A binder for this site on Clostridium autolysin had to cover the exposed hydrophobic side chains of a helix while accommodating the asparagines and lysines around them.

The target sequence was: MITGWKSINKKWYFFDEEGNKKSGWIQDGTTWYYLDDSGVMKNGLIKDGEASYFTNVNGAIQTGWIKYGENLYYANLNGVVQTGLVNIDGQPYTFSESGQLMNESTLPIKEAFISNLNTNLN

The starting design, a 75-residue minibinder, was: GPEQELVLTESQQEYLASLSDEEFEEVVEELIRVVRKKAARAGAAGPRILRRLGEMLKLMAKVRRRLIAEKAAAQ

Computed backbone of the complex, before any changes:
């Protein structure tokens, strides 16, 4: 009986203690992961209802500054991608409806790089 | 959670290659500080996190050197 995380053809799946393949949001320890309808762990942008999330290359939910493609995003402590006017460390930032940083400055690129890597080191 | 090989995305690699040596050292120092703080709070997982940090630092340096050399060779 297969339980826990399993890599099959370079795709990750999660099986509960009864051997059931899981889908949707799962929590393993203190970390959240998202599995699509086929049970495949997803990386990158996750849209779930009205909220958006990012998961890193290991599938773990991302918080803080996020660089994805050519754009910067910010996720709160629950992983929710922020939109509109948000104060971060005492500085105001404006994000589009899709979560893209709209400020002209690219100051948080270093912070996003470090945040992404820190989340990957579990 | 799933234990995957440490990788750098293409965007992350290009960022590293864009940094001066001084800027790269500053990024390394800040990453170490942030990850050490996390590891200190991680209980039994702390040593694993620090080991993976070392692996990531080696990967960052290796990838950056390769890309800088490739750009120099293309000129």
């Amino acid at each position: 009986m297969i339980t826990g995380w399993k890599s099959i053809n370079k795709k990750w799946y999660f099986f509960d203690e009864e051997g059931n393949k899981k889908s949707g949001w799962i929590q393993d320890g203190t970390t959240w992961y998202y599995l699509d309808d086929s049970g495949v762990m997803k990386n990158g942008l996750i849209k779930d209802g009205e909220a958006s999330y990012f998961t890193n290359v290991n599938g773990a939910i991302q918080t803080g500054w996020i660089k994805y493609g050519e754009n910067l995003y910010y996720a709160n402590l629950n992983g929710v991608v922020q939109t509109g006017l948000v104060n971060i460390d005492g500085q105001p930032y404006t994000f589009s409806e899709s979560g893209q940083l709209m400020n002209e400055s690219t100051l948080p690129i270093k912070e996003a790089f470090i945040s992404n890597l820190n989340t990957n080191l579990n | 959670g799933p234990e995957q090989e440490l990788v750098l995305t293409e965007s992350q690699q290009e960022y590293l290659a864009s940094l001066s040596d001084e800027e790269f050292e500053e990024v390394v120092e800040e990453l170490i500080r942030v990850v050490r703080k996390k590891a200190a709070r991680a209980g039994a997982a702390g040593p694993r996190i620090l080991r993976r940090l070392g692996e990531m630092l080696k990967l960052m340096a290796k990838v950056r050197r390769r890309l800088i050399a490739e750009k120099a060779a293309a000129q």

The binder's three helices gathered around target F113, I114, L117 and L121, and its N-terminal loop reached target W5, W12, Y33 and M41. All structures and effects described here came from computation, not from experiment.

The first design carried K38R and L53H, and its predicted affinity stood below that of the start. In binder helix 2, K38 had hydrogen-bonded to target N122 and the backbone of N118 and L121, while L53 in helix 3 had rested against target L121. The variant could not be placed reliably, leaving the cause unclear.

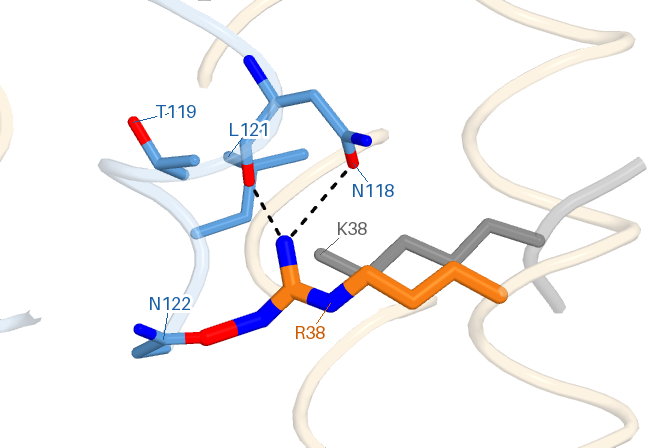
K38R beside target N118, T119, L121 and N122, with the old side chain gray, the new one orange and target residues blue. Only one of the repeated predictions is pictured each time, with dashes for its possible hydrogen bonds; the text counts only contacts that most of the models share.

The Q12M and I49N form was predicted to grip the target less tightly than the start. Binder Q12 in helix 1 had lain against target F113, and I49 in helix 3 against target N122. No dependable pose emerged to show what either replacement did.

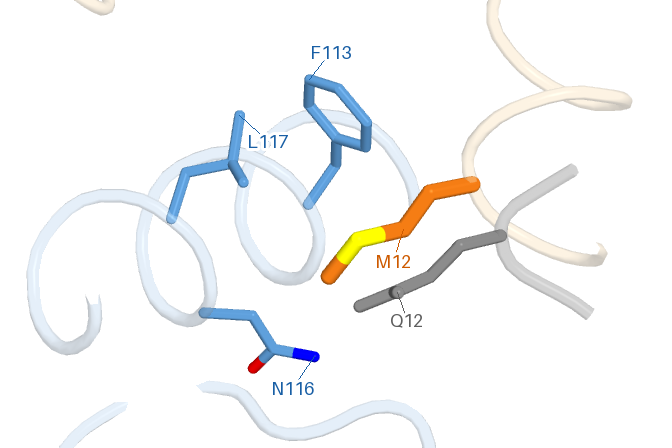
Q12M with target F113, N116 and L117.

Between the start and the Y15L and M60Y variant, the better predicted binder was the start, by far. Binder Y15 had covered target I109 and F113, and M60 had met target F113 and L117. Shrinking one neighbor of F113 and enlarging another may have spoiled the fit, although the new pose was uncertain.

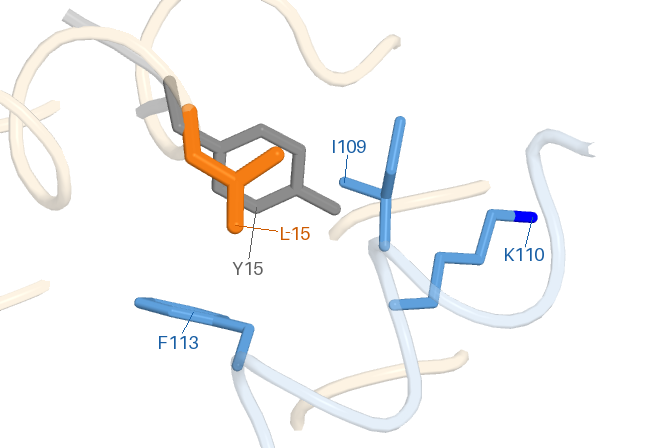
Y15L with target I109, K110 and F113.

Predicted affinity after Q12E and L31A stood above that of the start, making this the best design so far. Binder E12 still lay against target F113 and added a hydrogen bond to N116, whose amide suits a carboxylate partner. A31 only grazed target I114 and L117, which the leucine had covered. Binder L8 shifted from target L117 to F113, and R52 bonded to the target backbone at N122. The new bonds may have outweighed the lost packing.

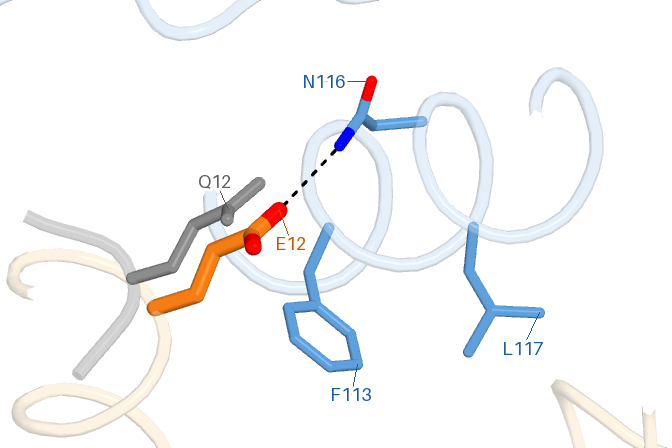
Q12E with target F113, N116 and L117.

With G1V and R52L, the modelled grip was looser than in the best design so far. V1 kept its backbone hydrogen bond to target D28. Leucine, however, could not replace the arginine's bond to the target backbone at N122, and binder K38 also lost its bond to that residue, which plausibly explained the decline.

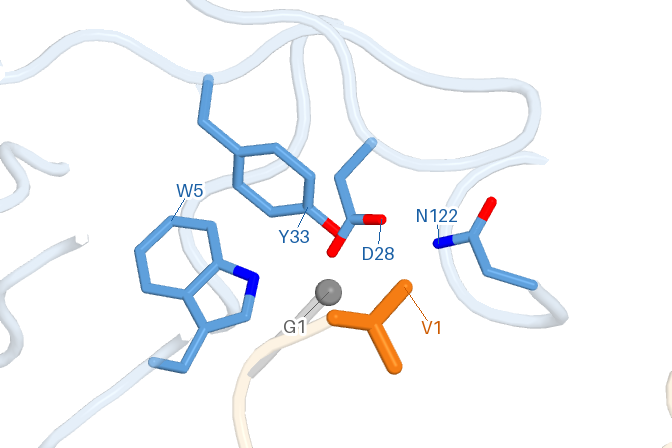
G1V with target W5, D28, Y33 and N122.

Of the best design so far and the E3P, L6F, V27L and K38N variant, the better predicted binder was the variant, and all four edits were kept. In the binder's loop, P3 settled against target W12 and F6 against target L121, where their predecessors had hardly touched. The longer L27 reached target I114 as well as K110 and F113. N38 traded lysine's bonds to the target backbone for close contact and a hydrogen bond with N118, retaining a bond to N122. No single edit could be credited.

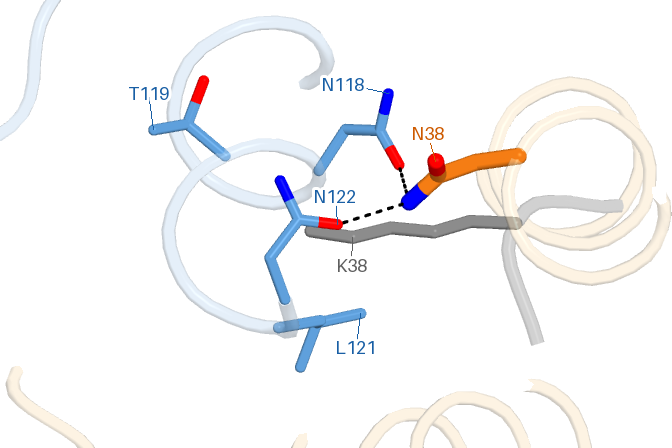
K38N with target N118, T119, L121 and N122.

Computed affinity after S11E rose above that of the best design so far, and the edit was carried forward. The serine in binder helix 1 had scarcely reached target K67, whereas the longer, negatively charged glutamate formed a salt bridge with it, the likely source of the gain.

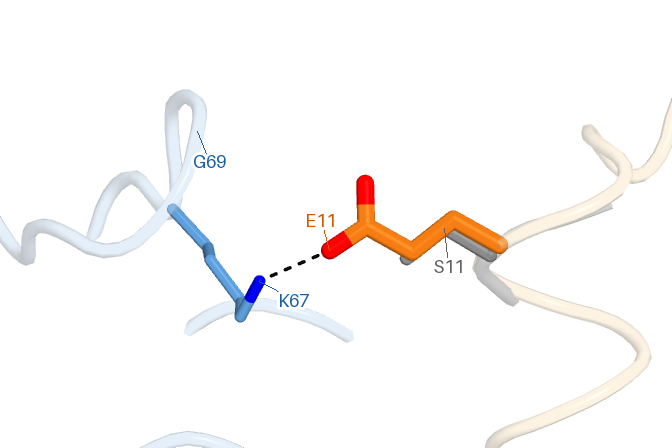
S11E with target K67 and G69.

The F6I and L8Y form was predicted to grip more tightly still and became the best design so far. Binder position 6 went from brushing target N120 in the preceding model to brushing V57 and N58, and Y8 took over leucine's contact with target F113. Pairing aromatic rings may have helped, but binder V35, R48 and I49 lost contacts, so the gain had no clear explanation.

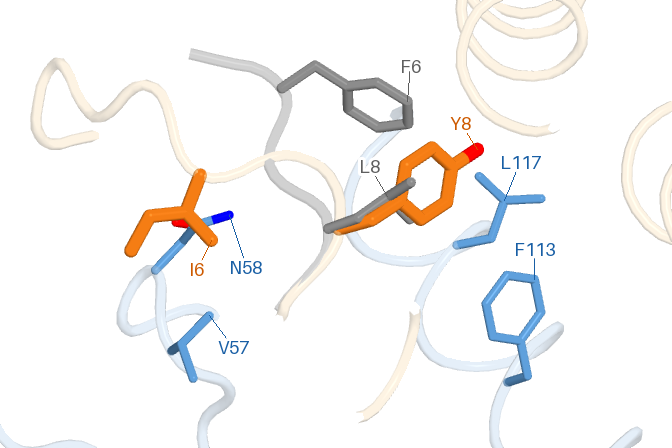
F6I and L8Y with target V57, N58, F113 and L117, the old binder superposed on the new pose.

Set against a variant with Q4P, I6L, A31V and N38K, the best design so far was much the better predicted binder. Binder position 4 left target W12, L6 found no steady partner, and position 31 moved from target I114 to L117. K38 bonded to the target backbone but lacked asparagine's packing against N118. Binder T9, R52 and M56 also lost contacts, suggesting a broad shift of the interface.

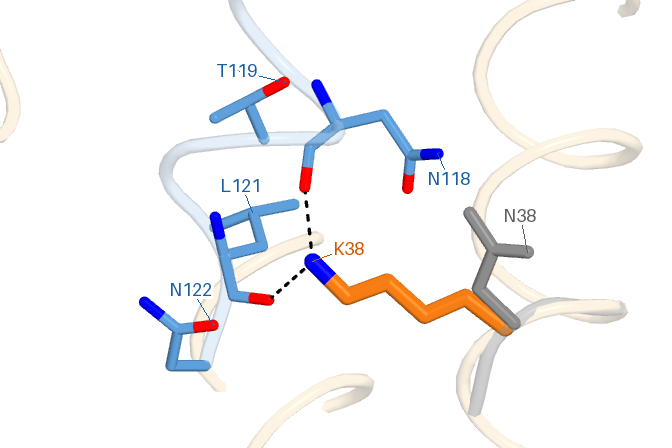
N38K with target N118, T119, L121 and N122, the old binder superposed on the new pose.

Expected affinity after E12Q and L53N fell far below that of the best design so far, and no reliable pose was found. Binder E12 had engaged target F113 and N116, and L53 had covered target L121. Since the start had docked with Q12, the likelier cause was a polar asparagine facing the target's leucine, though the edits were not separated.

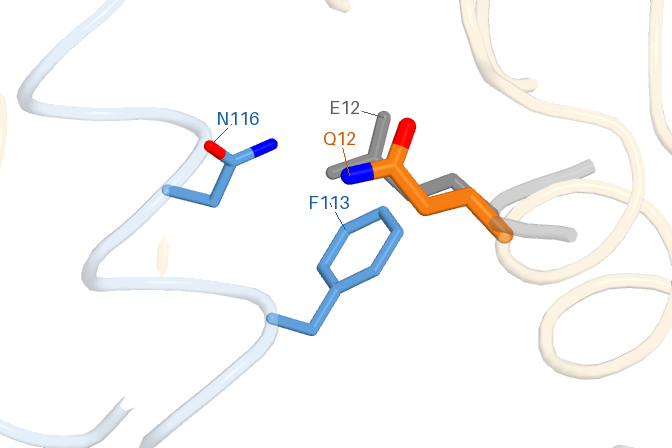
E12Q with target F113 and N116.

The L16I and E30M form was modelled as holding less tightly than the best design so far. I16 stayed on target F113, and M30 added target K110 and E111 to glutamate's contact with I114. These broader contacts did not explain the loss, though removing a negative charge near target K110 may have mattered.

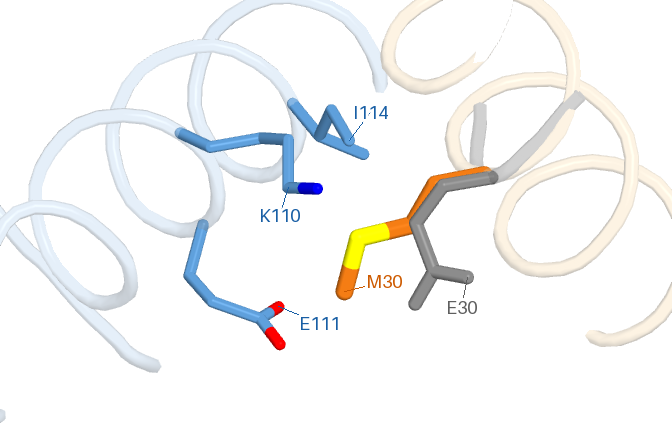
E30M with target K110, E111 and I114.

Between the P3E and N38Q variant and the best design so far, the prediction favored the latter. Binder E3 gave up most of proline's contact with target W12. Q38, one methylene longer than asparagine, still hydrogen-bonded to target N118 but no longer nestled against it. Either loss could have contributed.

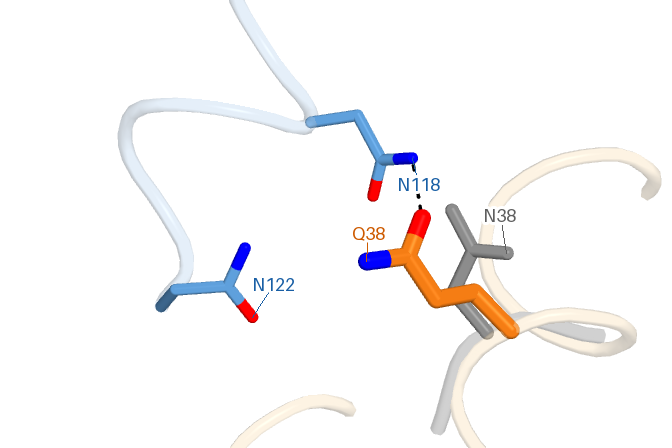
N38Q with target N118 and N122.

Predicted affinity after G1W stood far below that of the best design so far. The backbone hydrogen bond to target D28 disappeared, and the tryptophan only skimmed target W5, W12, D28 and Y33. Binder P2 also lost target M41, so the bulky ring probably unseated the tip of the loop.

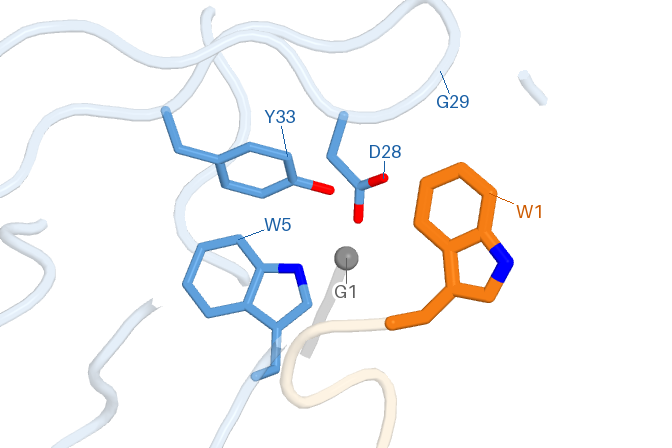
G1W with target W5, D28, G29 and Y33.

The E5Q and M56F form had a tighter computed grip than the best design so far and replaced it. Binder E5 had lacked a steady partner, whereas the neutral Q5 lay against target N58 and hydrogen-bonded to it. In helix 3, F56 extended methionine's contact with target L117 to N120 and L121, as a broad ring can, and binder Y8 also reached L117. Both edits may have helped.

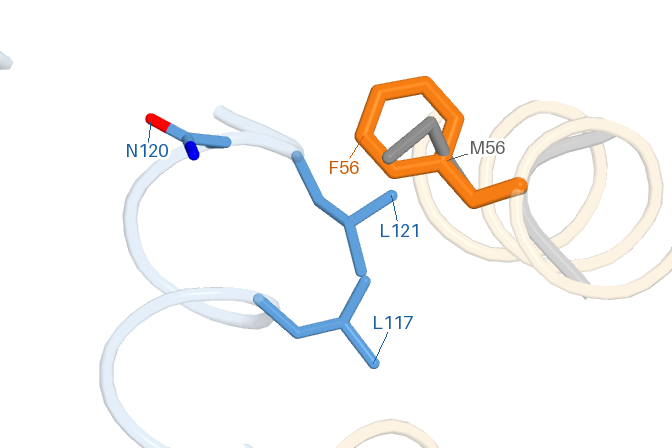
M56F with target L117, N120 and L121.

Of that design and its T9V and L16T variant, the former was by far the better predicted binder. V9 lost threonine's contact with target V57, and the binder loop rearranged: V7 took up V57, I6 left target V57 and N58 for L121, and Q5 lost its packing against N58. T16 still met target F113, but had less hydrophobic surface to offer than leucine.

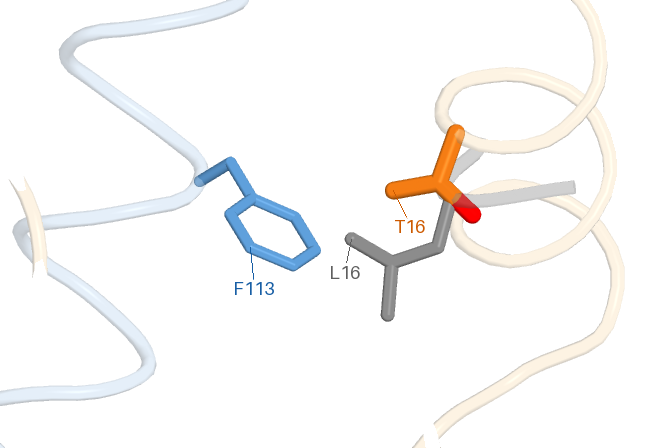
L16T with target F113.

Modelled affinity after P2R and E30W lay far below that of the best design so far. Binder P2 had nested among target W5, W12, Y33 and M41. Arginine kept only W5 and bonded to the target backbone at N122, while binder G1 lost its bond to target D28. W30 simply retained the contact with target I114, so the disturbed loop seemed the likelier cause.

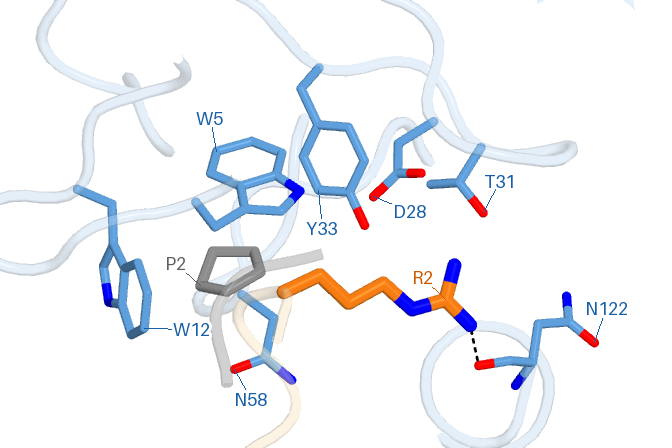
P2R with target W5, W12, D28, Y33 and N122.

The best design overall carried E3P, E5Q, L6I, L8Y, S11E, Q12E, V27L, L31A, K38N and M56F. It was predicted to bind far better than the start, with a confidently modelled interface.

Its sequence was: GPPQQIVYTEEEQEYLASLSDEEFEELVEEAIRVVRKNAARAGAAGPRILRRLGEFLKLMAKVRRRLIAEKAAAQ

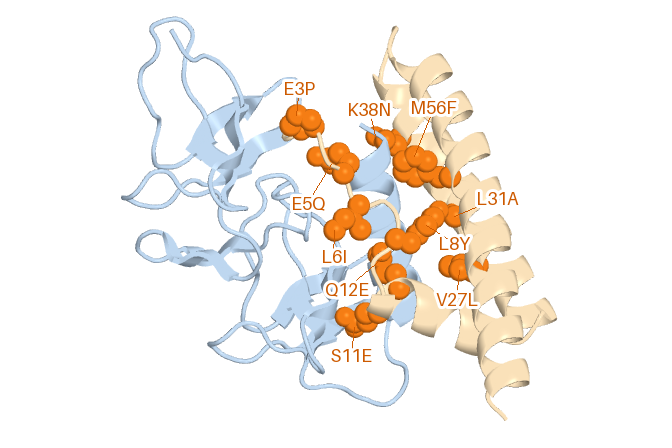
The final complex, with the target pale blue, the binder pale orange and side chains that differ from the start as orange spheres.

The predictions favored a hydrophobic cover for the target helix: binder Y8, Y15, L16, L27 and M60 around target F113, A31 and V34 on target I114, and V35, L53 and an aromatic F56 on target L121. Around that cover they favored matched polar partners, with binder E11 for target K67, E12 for target N116, N38 for target N118 and R52 for the target's C-terminal backbone. In the binder's loop, they favored a small residue at position 1, prolines at 2 and 3 against the target's aromatic patch, and Q5, I6 and T9 along target V57 and N58. The clearest thing to avoid was tryptophan at binder position 1. Polar residues at 16 or 53, arginine at 2 and leucine at 52 also appeared unfavorable, although each was tried only alongside another edit.